The target is an antibiotic biosynthesis monooxygenase from Alphaproteobacteria.

Target sequence: MFAEGGAFMIHVIATITLKPGALDAFRDAAMHCIEGTRAEPGCVVYDLNASVTNSNRVVFVEQWKSRDDLEAHFTRPHMKAFREATAGLVESRSVEVIHPERIETL

Starting nanobody sequence: ELQLVESGGGLVQAGGSLTVSCAASGRISISYLSGWSRQAPGKERELVAVIASNGGTSYADTVKGRFTISRDNAKNTLYLQMNSLKPEDTAMYYCAAGFNIFGAASYWGQGTQVTVSG

Predicted structure:
């Protein structure tokens, strides 16, 4: 996939380890957030994935048109609601913002 | 090296106003997603306000309408204007940068104490 307007999209991998038993509640809270996020003009991909080998690991796979769009995302009401709803469900998290030099579509 | 330095805290009467500032230097920039958190004695740290690179803001419900976050990119300085202060706003106020989407920040200042009496 080529970058729009001559700038490459950015990718985000957010890996989250949930507290035991928190997956259903986390998923339910995330559904509203996912719907709102996919409607944001800068959002290209926003998808929540559950690990098939670790029932407490979930991963957001995201693509954004720009770093500015990603930062605007943080201030959206659905993100504020999501952070509040999930505050007690998360054991740890790791967020990587990836600035690709090139993207090939095979 | 940590180079977020808060100032402007102090004692203020309920209903009063106070502005706290955070000067960033070195490799830390407040032109990206930056914000303020606070921690009252015996409580968990609470995200108070954030400001994105495009100027978009988000506030905790407990401060919305009373607090205003702003920044001066040329001075690499972040501000929090606090109006209509309540005793419940008493806390150590921390400047933070390097936020992820879950509200965790990579860089923190040492904090400035705000005490609201009355």
């Amino acid at each position: 996939m080529f970058a729009e307007g001559g700038a490459f999209m950015i990718h985000v991998i957010a890996t989250i380890t949930l507290k035991p038993g928190a997956l259903d509640a986390f998923r339910d809270a995330a559904m509203h957030c996912i719907e709102g996020t996919r409607a944001e003009p800068g959002c290209v991909v926003y998808d929540l994935n559950a690990s098939v080998t670790n029932s407490n690991r979930v991963v957001f796979v995201e693509q954004w048109k720009s770093r500015d769009d990603l930062e605007a995302h943080f201030t959206r009401p659905h993100m504020k609601a999501f952070r509040e709803a999930t505050a007690g469900l998360v054991e740890s998290r790791s967020v990587e913002v990836i600035h690709p030099e090139r993207i090939e579509t095979l | 090296e940590l180079q977020l330095v808060e100032s402007g805290g102090g004692l203020v009467q309920a209903g009063g106003s106070l502005t706290v500032s955070c000067a960033a230097s070195g490799r830390i920039s407040i032109s990206y997603l930056s914000g303020w958190s606070r921690q009252a004695p015996g409580k968990e740290r609470e995200l108070v306000a954030v400001i994105a690179s495009n100027g978009g803001t988000s506030y905790a419900d407990t401060v919305k309408g009373r607090f205003t976050i702003s920044r001066d990119n040329a001075k690499n300085t972040l501000y929090l204007q606090m109006n209509s202060l309540k005793p419940e706003d008493t806390a150590m106020y921390y400047c933070a940068a390097g936020f992820n989407i879950f509200g965790a920040a990579s860089y923190w200042g040492q904090g400035t104490q705000v005490t609201v009496s009355g």

Binding has not been measured, and every structure and effect described here is a computational prediction.

The first design carries Thr57Leu in CDR2 of the nanobody (numbered sequentially along the chain), and the mutation is predicted to be tolerated. Threonine only grazes the target's Thr75, and leucine does the same, so the larger hydrophobic side chain finds nothing new to cover. The starting nanobody remains the template, the best design so far and the one on which the next is built.

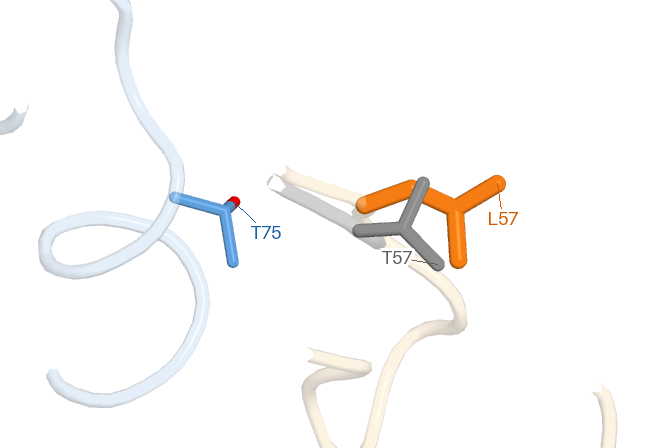
Thr57Leu beside target Thr75, with the old side chain in gray, the new one in orange and the target in blue. Each close-up shows one of several predicted models, with close polar atoms joined by dashes; the text goes by what most predictions agree on, which may be fewer bonds.

Phe102Gln, in CDR3, is predicted to weaken binding. The phenylalanine ring lies against Ala14, Ile16, Arg93 and Val95 of the target, a largely nonpolar patch on its strands. Glutamine cannot be placed reliably, and a polar amide is probably a poor substitute for the ring on such a surface. Phe102 stays.

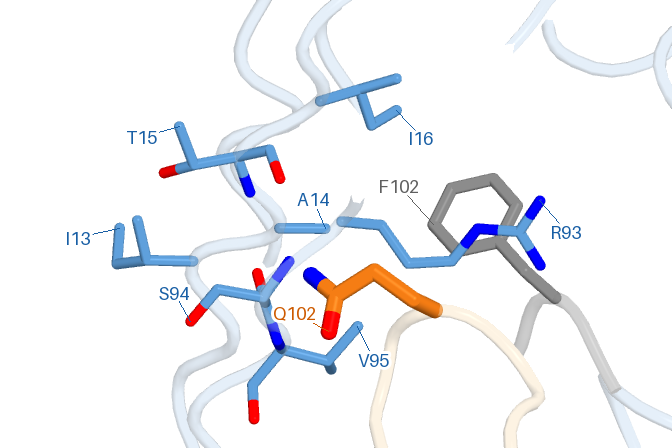
Phe102Gln laid onto the template's pose, near target Ala14, Ile16, Arg93 and Val95.

With Tyr32Arg in CDR1, the modelled interaction gets stronger. Tyrosine simply rests against the target's Glu71, whereas arginine keeps that packing and adds a salt bridge to the carboxylate. It also lies against target Arg67, where the closeness of like charges seems an affordable cost. Elsewhere, the binder's Ile101 comes into contact with target Leu70. This design becomes the template.

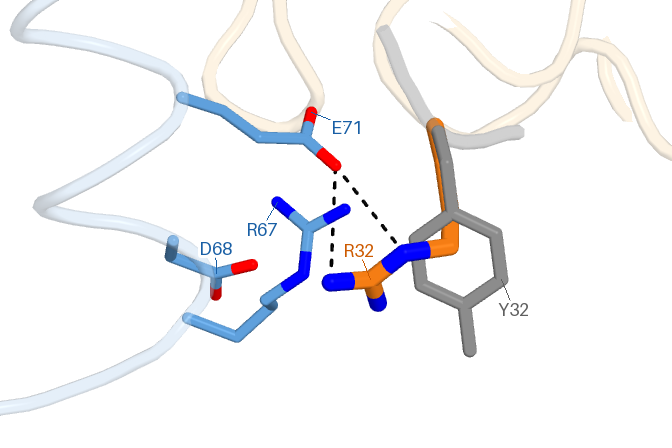
Tyr32Arg with target Arg67, Asp68 and Glu71.

Ala52Tyr/Ile101Leu alters CDR2 and CDR3 together and gives a large predicted loss. In the template, Ala52 sits against target Glu71 and Ile101 against target Leu70, but neither replacement has a well-defined position. Tyrosine may be too large for the space alanine occupies, or leucine's different branching may disturb CDR3. The two effects cannot be separated, and both mutations are dropped.

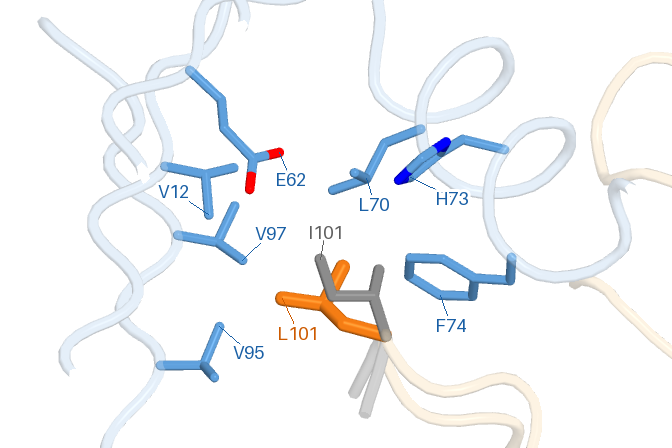
Ile101Leu among target residues including Leu70, His73, Phe74 and Val95.

The CDR3 mutation Asn100Ile is predicted to be damaging. Asparagine lightly brushes the target's Phe74 and Val95, and isoleucine brushes only Phe74. The larger changes lie elsewhere: binder Leu47 and Val50 lose their packing against target Phe74, and Ile101 leaves target Leu70. New contacts, from binder Leu47 and Ser58 to target Arg83 and from binder Phe99 to target Arg67, apparently fail to make up for the lost hydrophobic packing. The template is unchanged.

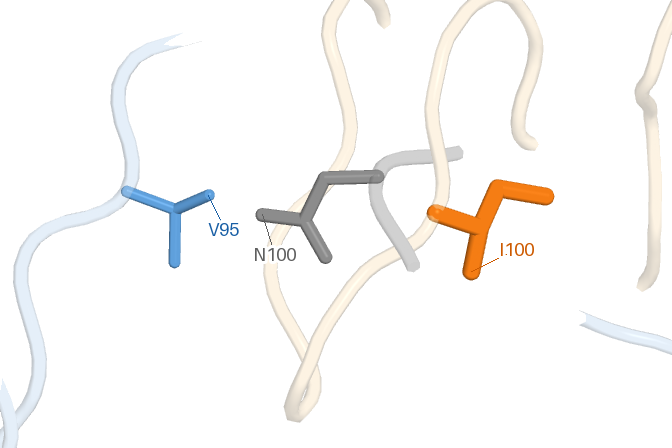
Asn100Ile near target Val95.

Arg32His leaves predicted binding about the same. Histidine gives up the salt bridge to target Glu71 but forms a hydrogen bond to that residue, and the close approach of positive charges at target Arg67 disappears. Taken with the tyrosine result, this suggests that a polar interaction with Glu71 matters more than a full positive charge. The template keeps Arg32.

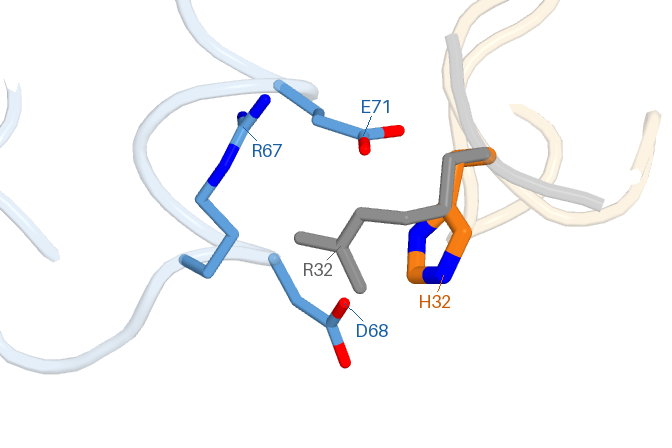
Arg32His with target Arg67, Asp68 and Glu71.

A predicted loss follows from Asn54His in CDR2. Asparagine scarcely reaches the target's Ala72, while histidine packs against it, and the binder's Arg32 loses its packing against target Arg67. These small changes do not clearly explain the result, but they show that a closer contact need not improve a design. Asn54 is retained.

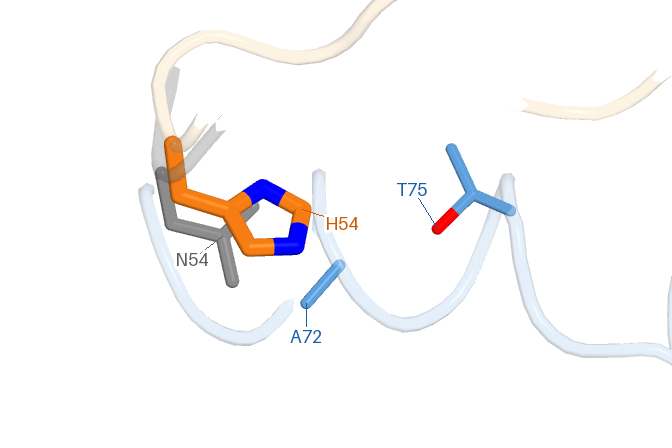
Asn54His beside target Ala72 and Thr75.

Leu33Arg, in CDR1, is predicted to weaken binding greatly. Leucine does double duty, with its backbone hydrogen-bonded to target Glu71 and its side chain fitted against Glu71 and Phe74. The model finds no dependable placement for arginine. Although a glutamate is nearby, this site probably needs a compact nonpolar group, and the template keeps its leucine.

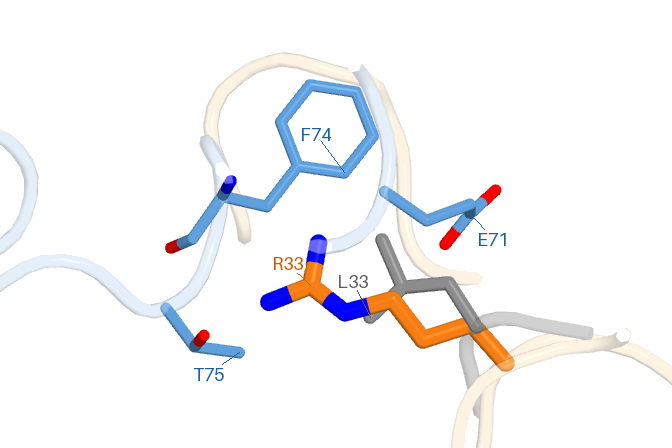
Leu33Arg with target Glu71, Phe74 and Thr75.

With Phe102Asp, the modelled interaction gets much weaker. The ring that covers target Ala14, Ile16, Arg93 and Val95 is removed, and the position of the aspartate is uncertain. A carboxylate might in principle pair with Arg93, but burying a charge among nonpolar side chains is costly, which could explain why aspartate fares even worse than glutamine. The mutation is discarded.

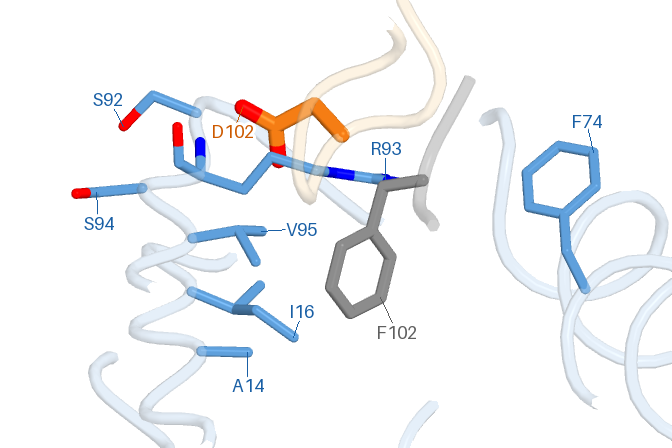
Phe102Asp superimposed on the template's pose, with target residues including Ala14, Ile16, Arg93 and Val95.

In CDR2, Ser58Leu is predicted to be damaging. The small serine lies directly against the target's Thr75, whereas leucine has no clearly determined placement. Lack of room beside the target helix is a plausible cause, though there are no reliable new contacts to confirm it. Serine stays in the template.

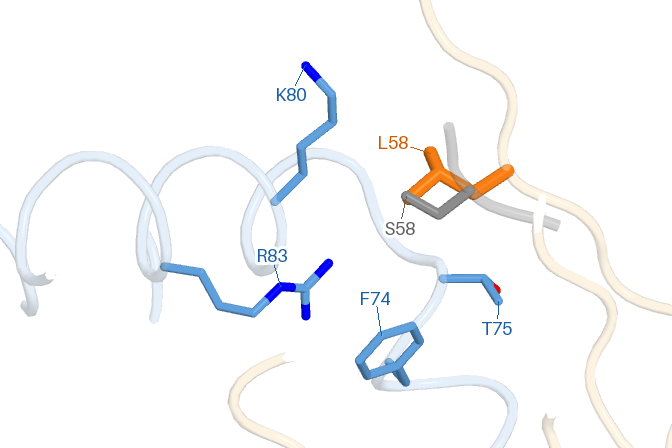
Ser58Leu with target Phe74, Thr75, Lys80 and Arg83.

Ala104Asp, in CDR3, brings a predicted gain. Alanine makes no consistent contact with the target, but aspartate reaches its Arg93 and forms a salt bridge. Unlike aspartate at position 102, it supplies a complementary charge without sacrificing a well-packed ring. The binder's Ile101 loses its contact with target Leu70, apparently a smaller cost. This design is the new template.

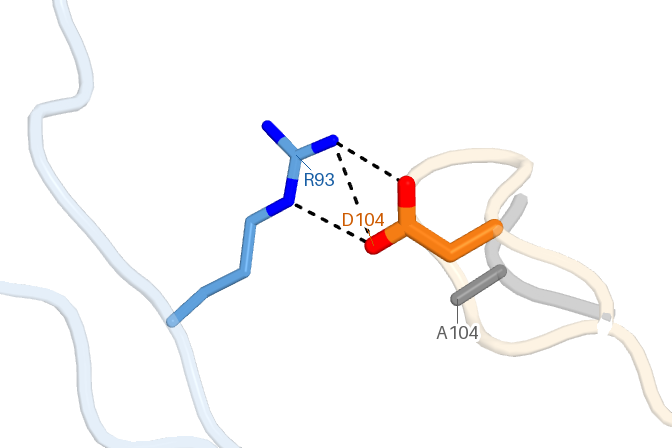
Ala104Asp beside target Arg93.

Leu33Tyr is predicted to be severely damaging. Leucine's packing against target Glu71 and Phe74, and its backbone hydrogen bond to Glu71, give way to an arrangement the model cannot resolve. Tyrosine and arginine differ in chemistry, yet both are longer and more polar than leucine, so their similar outcomes point to a snug hydrophobic site. Leu33 is again retained.

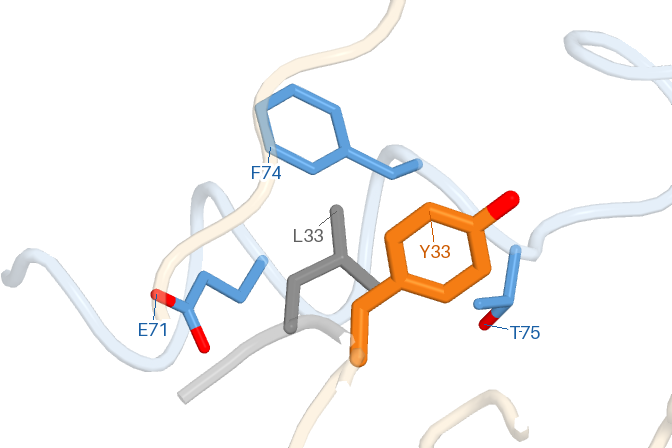
Leu33Tyr with target Glu71, Phe74 and Thr75.

Ile101Val has no appreciable effect on predicted binding. In the current template, isoleucine rests against the target's Met79. Valine, one carbon smaller but also branched at the beta carbon, preserves that contact and touches target Phe74 as well. The two side chains appear interchangeable here, and the template stays as it is.

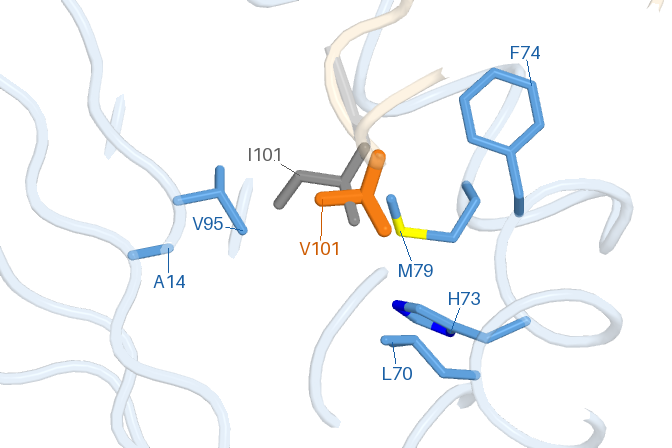
Ile101Val among target residues including Leu70, Phe74 and Met79.

The modelled interaction gets weaker with Gly103Asn in CDR3. Glycine makes only glancing contact with target Phe74 and Arg83. Asparagine hydrogen-bonds to Arg83, and the backbone of binder Phe102 gains a hydrogen bond to target Arg93, but the binder's framework residue Leu47 comes away from Phe74. The lost packing, or the loss of glycine's backbone freedom, may outweigh the new bonds. Gly103 is kept.

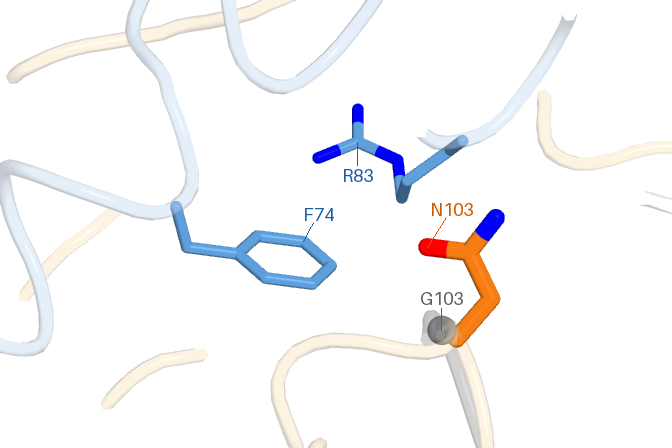
Gly103Asn with target Phe74 and Arg83.

Ile101Pro is predicted to be advantageous. Where isoleucine contacts target Met79, proline lies against target His73 and makes a backbone hydrogen bond to target Arg83. Its neighbor Phe102 also gains packing against the target's Phe60 and Phe82. Proline restricts the backbone, so it may hold CDR3 in a shape that seats the phenylalanine more fully among these aromatic residues. The mutation joins the template.

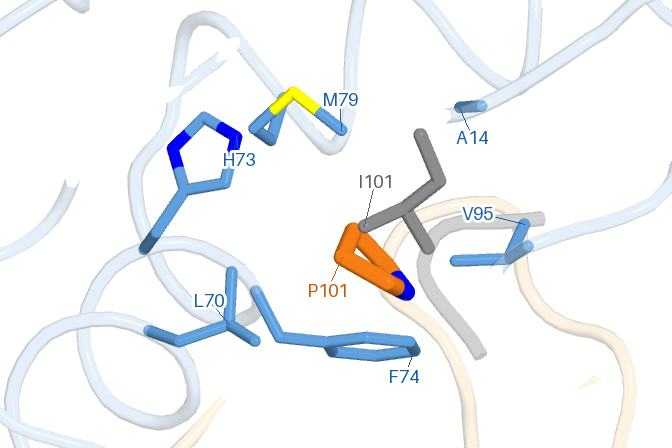
Ile101Pro among target residues including His73, Phe74, Met79 and Val95.

Gly56Asp/Asn100Asp, spanning CDR2 and CDR3, is predicted to strengthen binding. Gly56 hardly meets target Thr75, whereas Asp56 packs against it and forms a salt bridge with target Arg76. Asn100, which in this template rests on target Val95, becomes an aspartate paired with target Arg93. The neighboring contacts shift too: Pro101 trades target His73 and Arg83 for Val95, and Phe102 leaves target Ala14 while gaining Phe26 and Val90. Each new carboxylate meets a positive charge, but neither is tested alone, so the credit belongs to the pair. Both are carried forward.

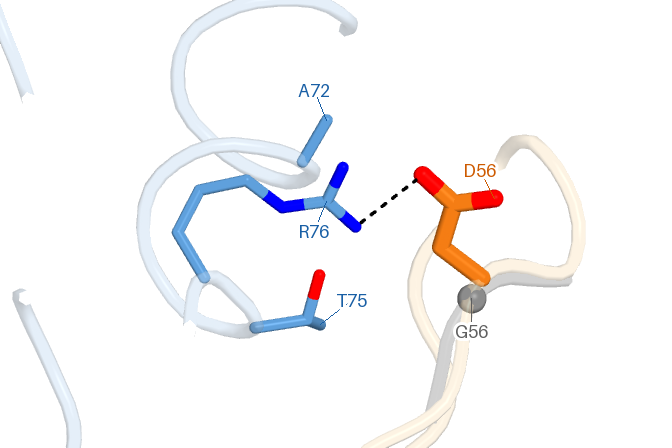
Gly56Asp with target Ala72, Thr75 and Arg76.

Pro101Val produces a large predicted loss. Proline packs against the target's Val95, while valine only skims its Leu70, Phe74, Met79 and Arg83. The binder's Phe102 picks up Val95 but loses target Phe26 and Val90. Valine is a fair substitute for isoleucine in an earlier template, so the loss here probably reflects the removal of proline's constraint on the loop. Pro101 stays.

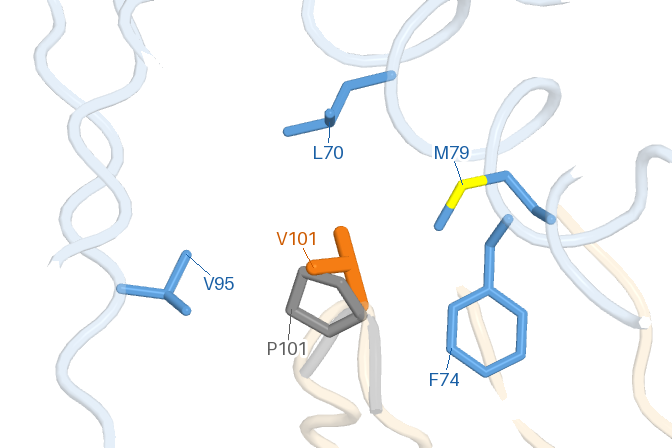
Pro101Val with target Leu70, Phe74, Met79 and Val95.

The best design overall is therefore Tyr32Arg/Gly56Asp/Asn100Asp/Ile101Pro/Ala104Asp. It shows a large predicted gain over the starting nanobody, and its interface is modelled with confidence.

Final sequence: ELQLVESGGGLVQAGGSLTVSCAASGRISISRLSGWSRQAPGKERELVAVIASNGDTSYADTVKGRFTISRDNAKNTLYLQMNSLKPEDTAMYYCAAGFDPFGDASYWGQGTQVTVSG

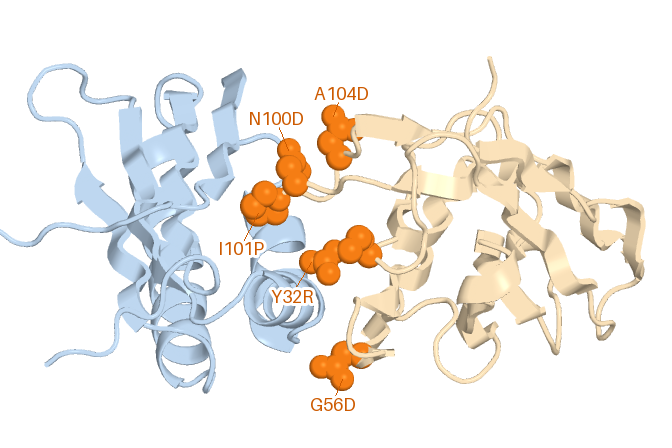
The whole final complex, with the target in pale blue, the binder in pale orange and the side chains that differ from the start as orange spheres.

Against this target, the predictions favor a binder with hydrophobic anchors bordered by complementary charges. One anchor is the aromatic ring of Phe102, which in the final model lies among target Ile16, Phe26, Phe82, Val90 and Arg93 and does best with proline before it and glycine after it. Another is Leu33, which covers target Phe74 together with the binder's Leu47, Val50 and Phe99.

Around these anchors, the target's acidic Asp68 and Glu71 are met by hydrogen bonds from Ser53 and by arginine at binder position 32, where histidine is predicted to serve about as well. The target's basic residues suit aspartates: Asp104 pairs with Arg93, and Asp56 and Asp100, favored as a pair, reach Arg76 and Arg93 respectively.

The predictions argue against polar or charged replacements for Phe102, longer and more polar side chains at position 33, leucine at 58, histidine at 54, isoleucine at 100 and the combination Ala52Tyr/Ile101Leu. They favor adding a polar contact where it leaves the hydrophobic packing around target Phe74 and binder Phe102 largely intact.